The target was a type III secretion system chaperone from Desulfovibrionaceae.

Target sequence: MSLQSLHAMLADALAGAGLPAASLSASGTALINMRGLEIGLEYLEAEDRVALYCSTGRLPAEASPELYEFLLEKNLLGAKTGGGHIGLYAPARTLVFSLVLSVPELTAARLSNALERFAETATKLIVEVEERLSSSVDMTEISPLMGNMLWV

Starting nanobody, numbered sequentially along its chain: EVQLVESGGGVVQPGRSLRLSCAASGFELFMHGMHWVRQAPGKGLEWIGNIDGLFKTNYNPSLKSLVTISRDDSTNTLYLQMNSLRAEDTAIYYCARGKNSGDYLSFPFDSWGKGTLVTVSS

Predicted structure:
């Protein structure tokens, strides 16, 4: 597919979904804003596919094994992610949710539907990751307060 | 707030190499197209190249053999490696964030650094 045809398809998909316009770069990339969620789109020319991706959380230096287990279980066969994948972009320690779409069968309507479902799944992942990060208690955050509790 | 800060400029002899840095804050570099642009004294802006998406790099064809653009996402820093520097490479060098929305015909960049001066002199 040509970049010009993909650009037209993206424009139609965004308009049909009532979303702000986004431009496809000469490299075949776009940044789509879906109600505050930033979704990257990249045309993979060699495979004739489109990748959607977004950041779904930043891991601390030492994330709990329970969080990694949750992510691995969530990834099983794409069944709980609508065929998408959760990866760690290690340089930034960022969890990235991605979905790859085949271009030969892609239409503006199918792209619009894929964006909606991708955003819904990504939003749920963001919440689930945040909940698991916030339920941990870091003992180093407690130490200074304990030092001041001994004057009764 | 989005900020871009170039560094690594200075005076360098012809034929030498130089690496410029652009420290970014307020956004994740890997989510945006990032560009290097230069302006020689008394000249207009010249696009050097970009890094776009996770793996795509594009270069001005006239500079392609002389420059390499890379990114270190652990430090959120963009780099421009320049080799075999010539007197005509004397310029202020800017990093810029690409604009992925709206009007193609106006400004392709939504954020700029203040630039770093490179002087190539014998």
């Amino acid at each position: 597919m040509s970049l010009q045809s993909l650009h037209a398809m993206l424009a139609d998909a965004l308009a049909g979904a009532g979303l702000p316009a986004a431009s496809l770069s000469a490299s075949g990339t776009a940044l789509i804003n879906m109600r505050g969620l930033e979704i990257g789109l990249e045309y993979l020319e060699a495979e004739d596919r489109v990748a959607l991706y977004c950041s779904t959380g930043r891991l601390p230096a030492e994330a709990s094994p329970e969080l990694y287990e949750f992510l691995l279980e969530k990834n099983l066969l794409g069944a709980k992610t609508g065929g998408g994948h959760i990866g760690l972009y290690a340089p930034a320690r960022t969890l990235v949710f991605s979905l790859v779409l085949s271009v030969p069968e892609l239409t503006a309507a199918r792209l619009s539907n894929a964006l909606e479902r991708f955003a819904e799944t990504a939003t749920k992942l963001i919440v689930e990751v945040e909940e698991r990060l916030s339920s941990s208690v870091d003992m180093t955050e407690i130490s200074p307060l304990m030092g001041n509790m001994l004057w009764v | 707030e989005v900020q871009l800060v170039e560094s690594g400029g200075g005076v360098v002899q012809p034929g030498r190499s130089l690496r410029l840095s652009c420290a970014a804050s307020g956004f994740e570099l890997f989510m945006h197209g990032m560009h290097w642009v230069r302006q020689a004294p008394g000249k207009g802006l010249e696009w050097i190249g970009n890094i776009d998406g996770l793996f795509k790099t594009n270069y001005n064809p006239s500079l392609k053999s002389l420059v390499t653009i890379s990114r270190d996402d652990s430090t959120n820093t963009l780099y421009l490696q320049m080799n075999s520097l010539r007197a005509e490479d004397t310029a202020i060098y800017y990093c810029a964030r690409g604009k992925n929305s709206g009007d193609y015909l106006s400004f392709p960049f939504d954020s700029w650094g203040k630039g770093t001066l490179v002087t190539v002199s014998s």

All structures and outcomes here were computed rather than measured, with each effect drawn from a comparison of predicted interfaces.

## Candidate 1: L54->I/G102->D

In the starting binder, L54 rested against target Y89, and the backbone of G102 hydrogen-bonded to target S23. The change was predicted to hurt binding. Both contacts survived, and binder N100 even gained packing against target L31, so the contacts did not explain the loss.

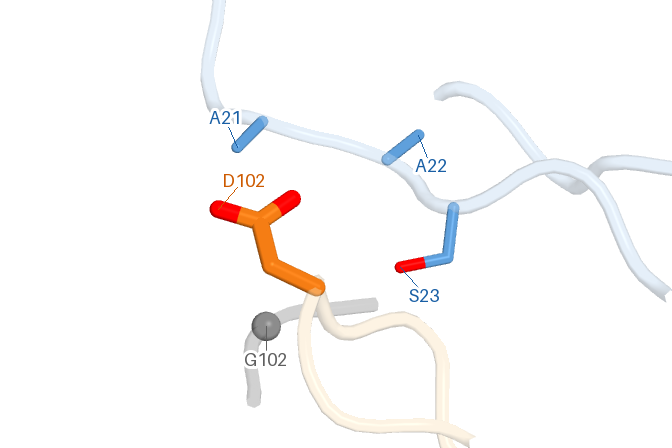
G102->D near target A21, A22 and S23, with the old residue in gray, the new one in orange and target residues in blue. The close-ups each come from a single predicted structure, whose polar contacts are dashed; a bond that most other predictions lack is treated as absent in the text.

## Candidate 2: D52->L/G53->S

Binder D52 hydrogen-bonded to target S25, S27 and T29, while G53 grazed target T29, E42 and Y53. This variant was predicted to bind far less tightly than the running best and could not be placed reliably. Leucine's side chain cannot form hydrogen bonds, and serine may have crowded the neighboring position.

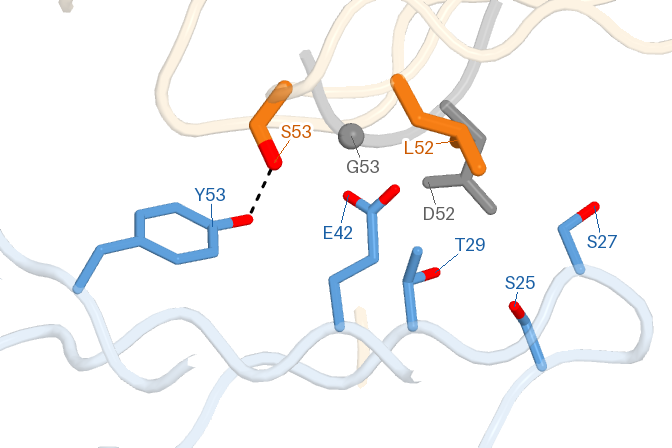
D52->L/G53->S with target S25, S27, T29, E42 and Y53.

## Candidate 3: G53->V/G102->Y

Two binder glycines gained side chains: G53, near target T29, E42 and Y53, and G102, bonded to target S23. The modelled complex was likely much looser than with the running best. No dependable pose emerged, perhaps because one or both positions needed glycine's small size or flexibility.

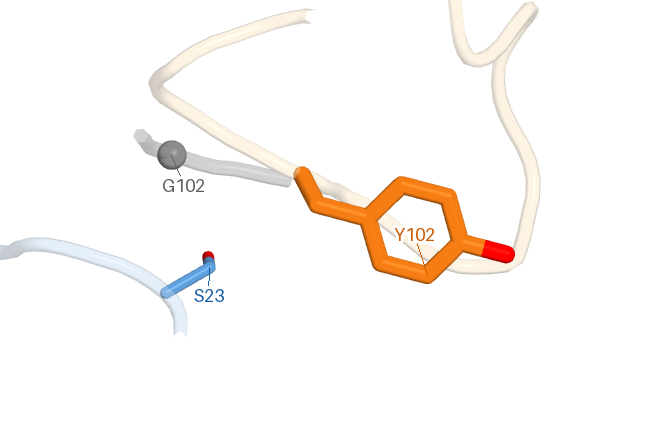
G102->Y near target S23, with the variant laid onto the earlier design's pose.

## Candidate 4: D52->E/S101->G

Binder D52 held the hydrogen bonds to target S25, S27 and T29, whereas S101 only brushed target A21 and S23. Predicted binding went up, and this candidate became the running best.

E52 kept those bonds, though it no longer packed against S27, and G101 lay lightly against target S25. A longer acid may have reached the hydroxyl groups more comfortably, or glycine may have relaxed the CDR3 loop.

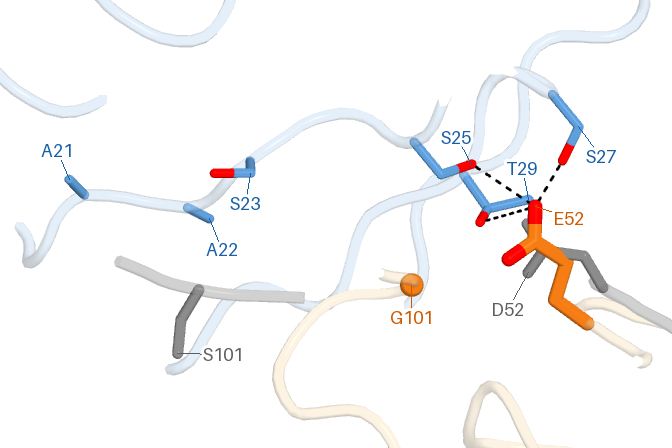
D52->E/S101->G with target A21, A22, S23, S25, S27 and T29.

## Candidate 5: E52->H/K56->Y

Binder E52 engaged that same hydroxyl patch, while K56 formed a salt bridge with target E42 and hydrogen bonds to the backbone of target S27 and Y43. The replacements strongly disfavored predicted binding, leaving no trustworthy pose. Bulky rings probably could not reproduce this polar network.

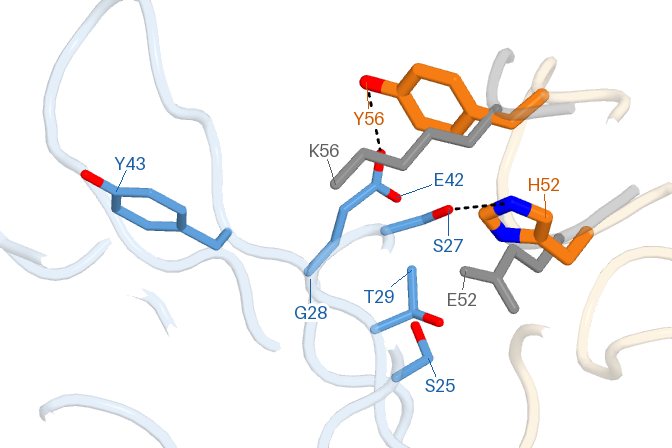
E52->H/K56->Y with target S25, S27, T29, E42 and Y43.

## Candidate 6: E28->D/G101->S

In the running best, E28 formed a salt bridge with target R58, and G101 skimmed target S25. The change was neutral for predicted binding. D28 only grazed target S55 and T94, suggesting that the bridge was dispensable, and the restored S101 brushed target P20, A21 and A22.

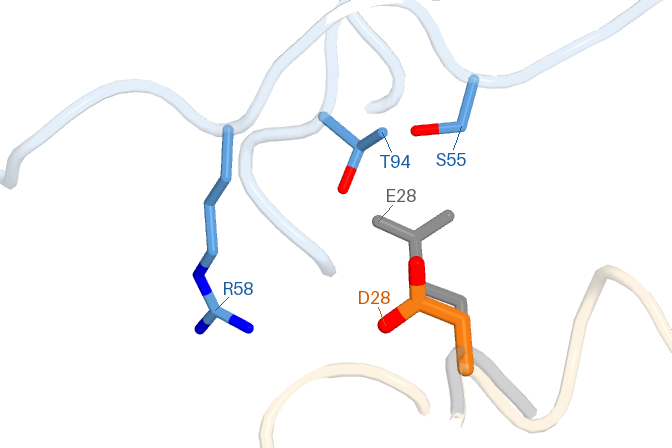
E28->D with target S55, R58 and T94.

## Candidate 7: G53->L/G101->L

Binder G53 made glancing contact with target E42 and Y53, as did G101 with target S25. This variant was expected to bind far less tightly than the running best, and its placement was uncertain. As in candidates 2 and 3, crowding at position 53 was a plausible cause.

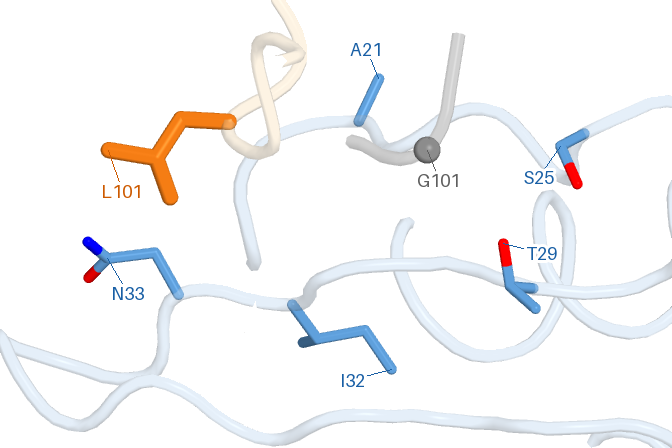
G101->L near target A21, S25, T29, I32 and N33, with the variant laid onto the earlier design's pose.

## Candidate 8: K99->V/G102->D

Binder K99 had no consistent partner, and G102 just reached target S25. The modelled complex was likely no tighter or looser than with the running best. V99 also lacked a partner, while D102 settled against target S25 and A26 with no evident benefit.

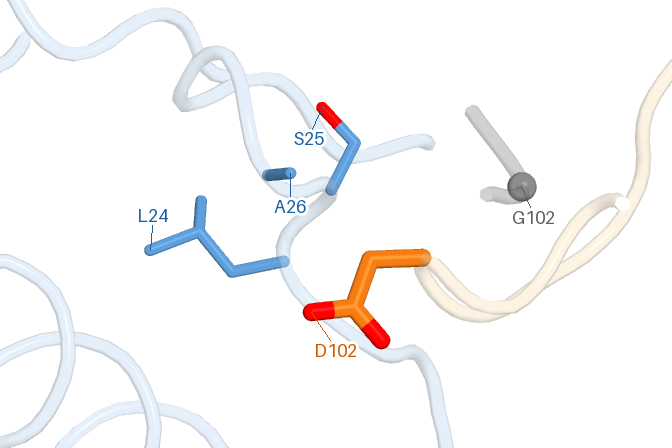
G102->D near target L24, S25 and A26, with the old binder laid onto the new pose.

## Candidate 9: E28->Q/G101->Y

These replacements fell on binder E28, paired with target R58, and G101, beside target S25. Predicted binding stayed flat. Q28 traded the salt bridge for hydrogen bonds to target S55 and T94, possibly an even exchange. Y101 merely brushed target S23 and S25.

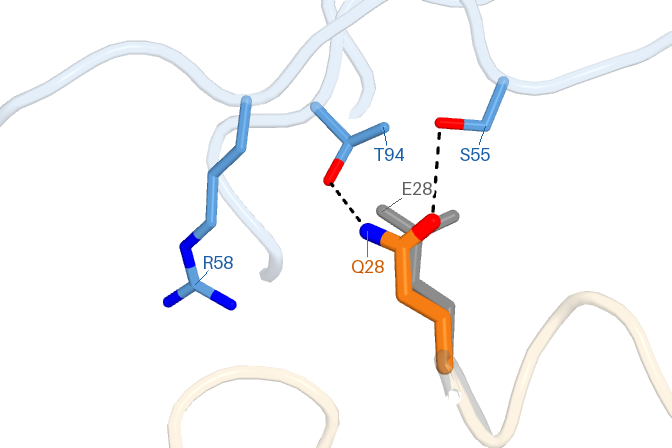
E28->Q with target S55, R58 and T94.

## Candidate 10: F30->Y/G101->R

Binder F30 nestled among target Y89, A92, T94 and V96, while G101 skimmed target S25. The pair disfavored predicted binding.

Y30 lost the contact with V96, perhaps because its hydroxyl suited this largely nonpolar patch poorly. A new backbone hydrogen bond from R101 to target S23 and packing of binder Y104 against target H7 apparently did not compensate.

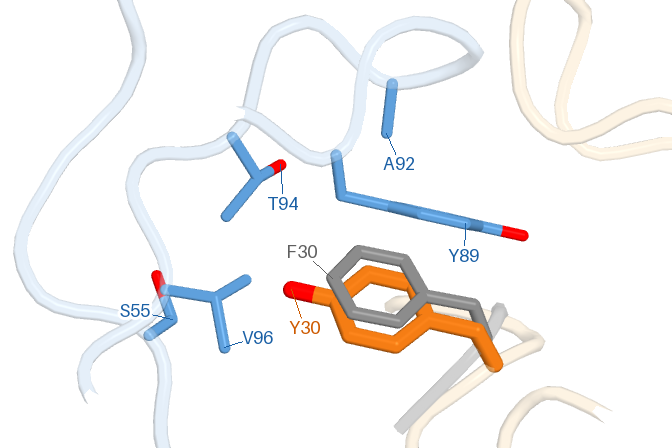
F30->Y with target S55, Y89, A92, T94 and V96.

## Candidate 11: E52->N/D103->I

Binder E52 bonded to target S25, S27 and T29, and D103 grazed S25. The change was predicted to hurt binding badly, and no reliable pose remained. Asparagine can form hydrogen bonds, but a neutral amide may have been a weaker acceptor than a carboxylate. I103 could also have contributed.

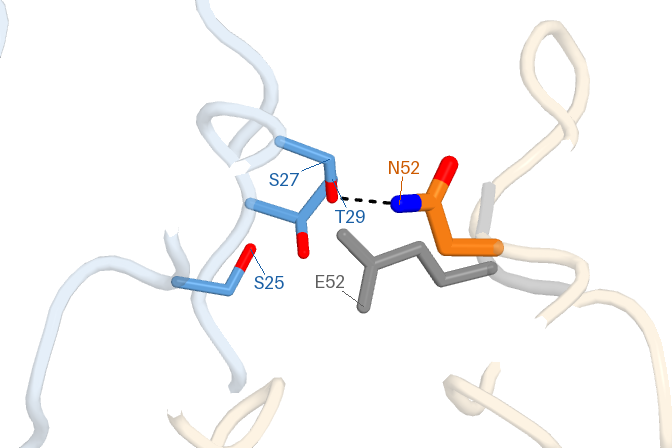
E52->N with target S25, S27 and T29.

## Candidate 12: E52->L/D103->F

The same binder acids, E52 on the hydroxyl patch and D103 at its edge, both became hydrophobic. This variant was predicted to bind far less tightly than the running best. Its contacts could not be determined, but the target's hydroxyls had presumably lost their partner.

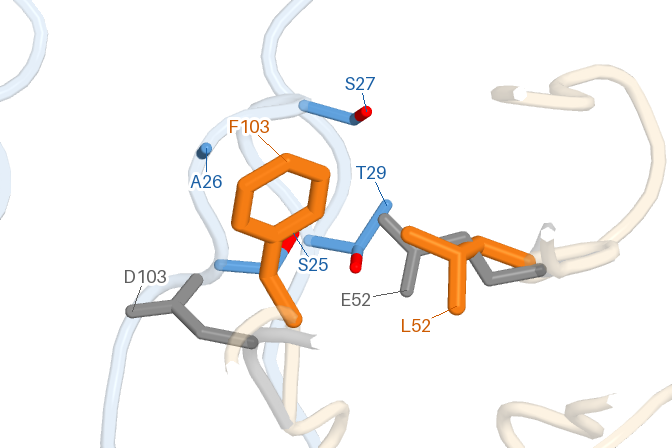
E52->L/D103->F with target S25, A26, S27 and T29.

## Candidate 13: K56->P/D103->S

Binder K56 linked target S27, E42 and Y43, while D103 lay near target S25. The predicted complex was likely much looser than with the running best and had no settled arrangement. Proline lacks lysine's charge and hydrogen-bond donors, and it may also have distorted CDR2.

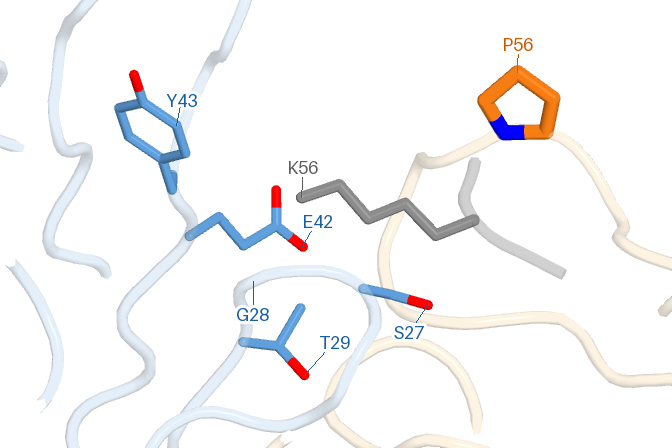
K56->P with target S27, G28, T29, E42 and Y43.

## Candidate 14: L29->I/H32->Y

Binder L29 made no lasting target contact, whereas H32 packed against target L31 and hydrogen-bonded to E38. Predicted binding was level with the running best. I29 found no partner either, and Y32 kept the L31 contact without the E38 bond. Binder D73 lost its packing against target P91, apparently at little cost.

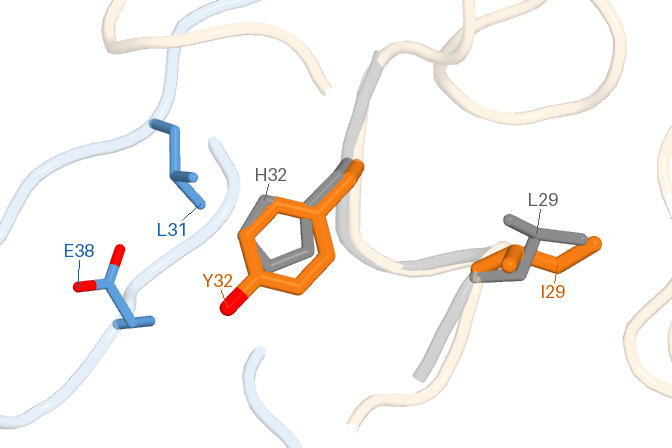
L29->I/H32->Y with target L31 and E38.

## Candidate 15: H32->Y/G102->D

Binder H32 touched target L31 and E38, and G102 skimmed target S25. The pair had a neutral influence on predicted binding. This time Y32 packed against both partners and kept the E38 hydrogen bond, while D102 brushed target S23, L24 and S25. Tyrosine seemed an adequate stand-in for histidine.

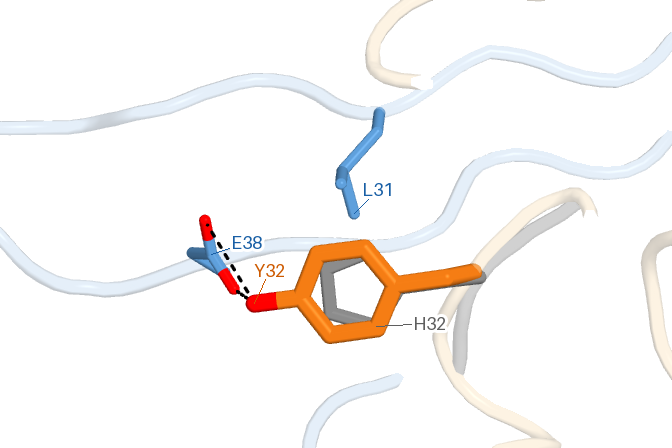
H32->Y with target L31 and E38.

## Candidate 16: G53->D/N100->P

Binder G53 sat close to target E42 and Y53, and N100 lightly touched target A22, S23 and T29 through L31. The change was predicted to hurt binding severely, with no credible pose. Once again, position 53 may have lacked room for a side chain. Repulsion from target E42 or a stiffer CDR3 could have added to the cost.

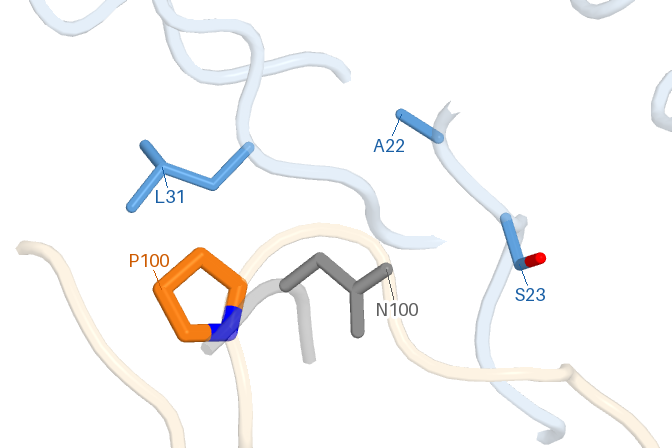
N100->P with target A22, S23 and L31.

## Candidate 17: F30->L/K56->N

Binder F30 covered target Y89, A92, T94 and V96, and K56 bonded to target S27, E42 and Y43. This variant was predicted to bind less tightly than the running best.

L30 retained only Y89, and N56 merely grazed target S27, T29 and E42. Binder L54 shifted from target Y89 to Y53, while binder D73 and S74 lost their hold on target P91. The smaller side chains probably could not reach the original partners.

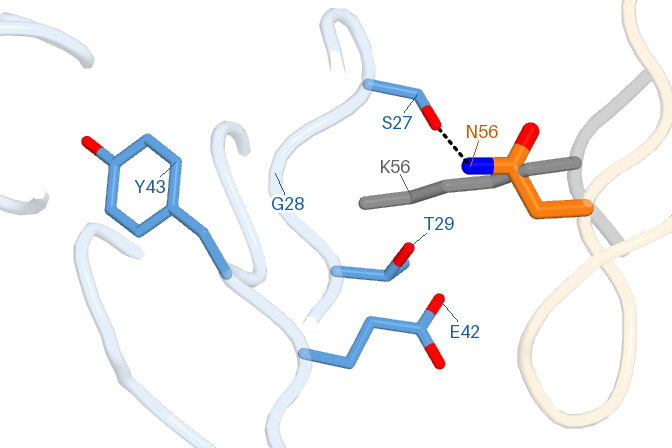
K56->N with target S27, G28, T29, E42 and Y43.

## Candidate 18: L29->F/H32->Y

Binder L29 had no regular target partner, while H32 met target L31 and E38. Predicted binding rose sharply, making this the running best.

Y32 packed against both residues and hydrogen-bonded to E38. Binder L54 gained packing against target Y53, and the backbone of binder F55 bonded to target E42. Candidate 14 differed only in having isoleucine at 29, so phenylalanine made the difference, at least alongside Y32. Since F29 made no consistent target contact, it may have worked by shaping the binder's loops.

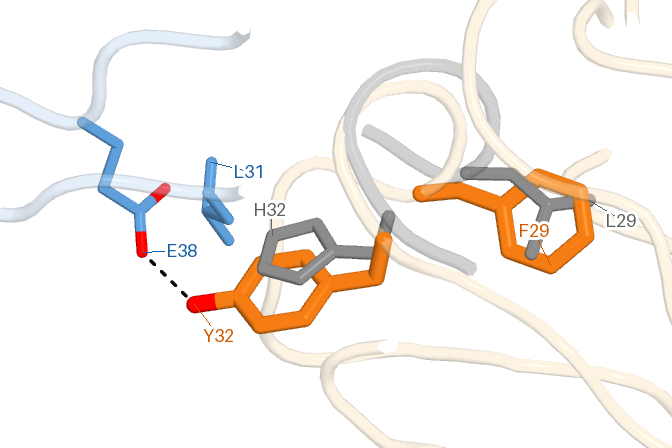
L29->F/H32->Y with target L31 and E38.

## What this target wants

The best design overall was candidate 18, carrying L29->F/H32->Y/D52->E/S101->G. It was predicted to bind far better than the start, with moderate confidence in the modelled interface.

Final sequence: EVQLVESGGGVVQPGRSLRLSCAASGFEFFMYGMHWVRQAPGKGLEWIGNIEGLFKTNYNPSLKSLVTISRDDSTNTLYLQMNSLRAEDTAIYYCARGKNGGDYLSFPFDSWGKGTLVTVSS

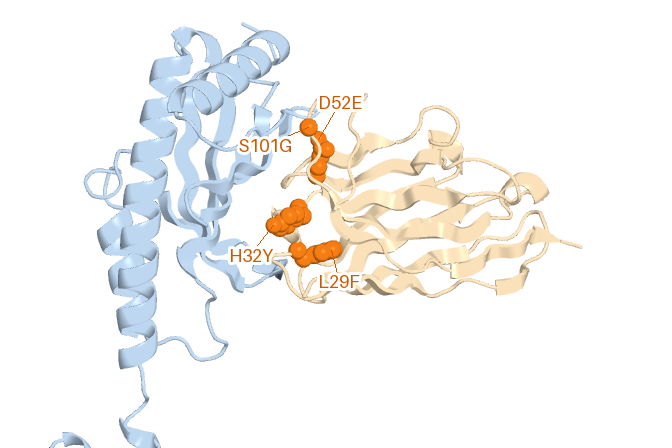
The whole final complex, with the target in pale blue, the binder in pale orange and side chains that differ from the start as orange spheres.

In CDR2, the predictions favored an acid at binder position 52 for target S25, S27 and T29, glycine at 53, and lysine at 56 for target E42 and the nearby backbone. Binder L54 packed against target Y53 and Y89, and framework residues D73 and S74 extended the interface over target Y89 and P91.

In CDR1, they favored aromatic rings: F30 on the target's Y89, A92, T94 and V96 patch, and F29 in a seemingly indirect role, together with Y32 against target L31 and E38. Binder positions 28, 99, 101 and 102 were more forgiving.

Every candidate that removed the acid at 52, added a side chain at 53, or replaced F30, L54 or K56 had weaker predicted binding. Those replacements always came in pairs, so individual blame remained an inference, but they were the moves the predictions most discouraged.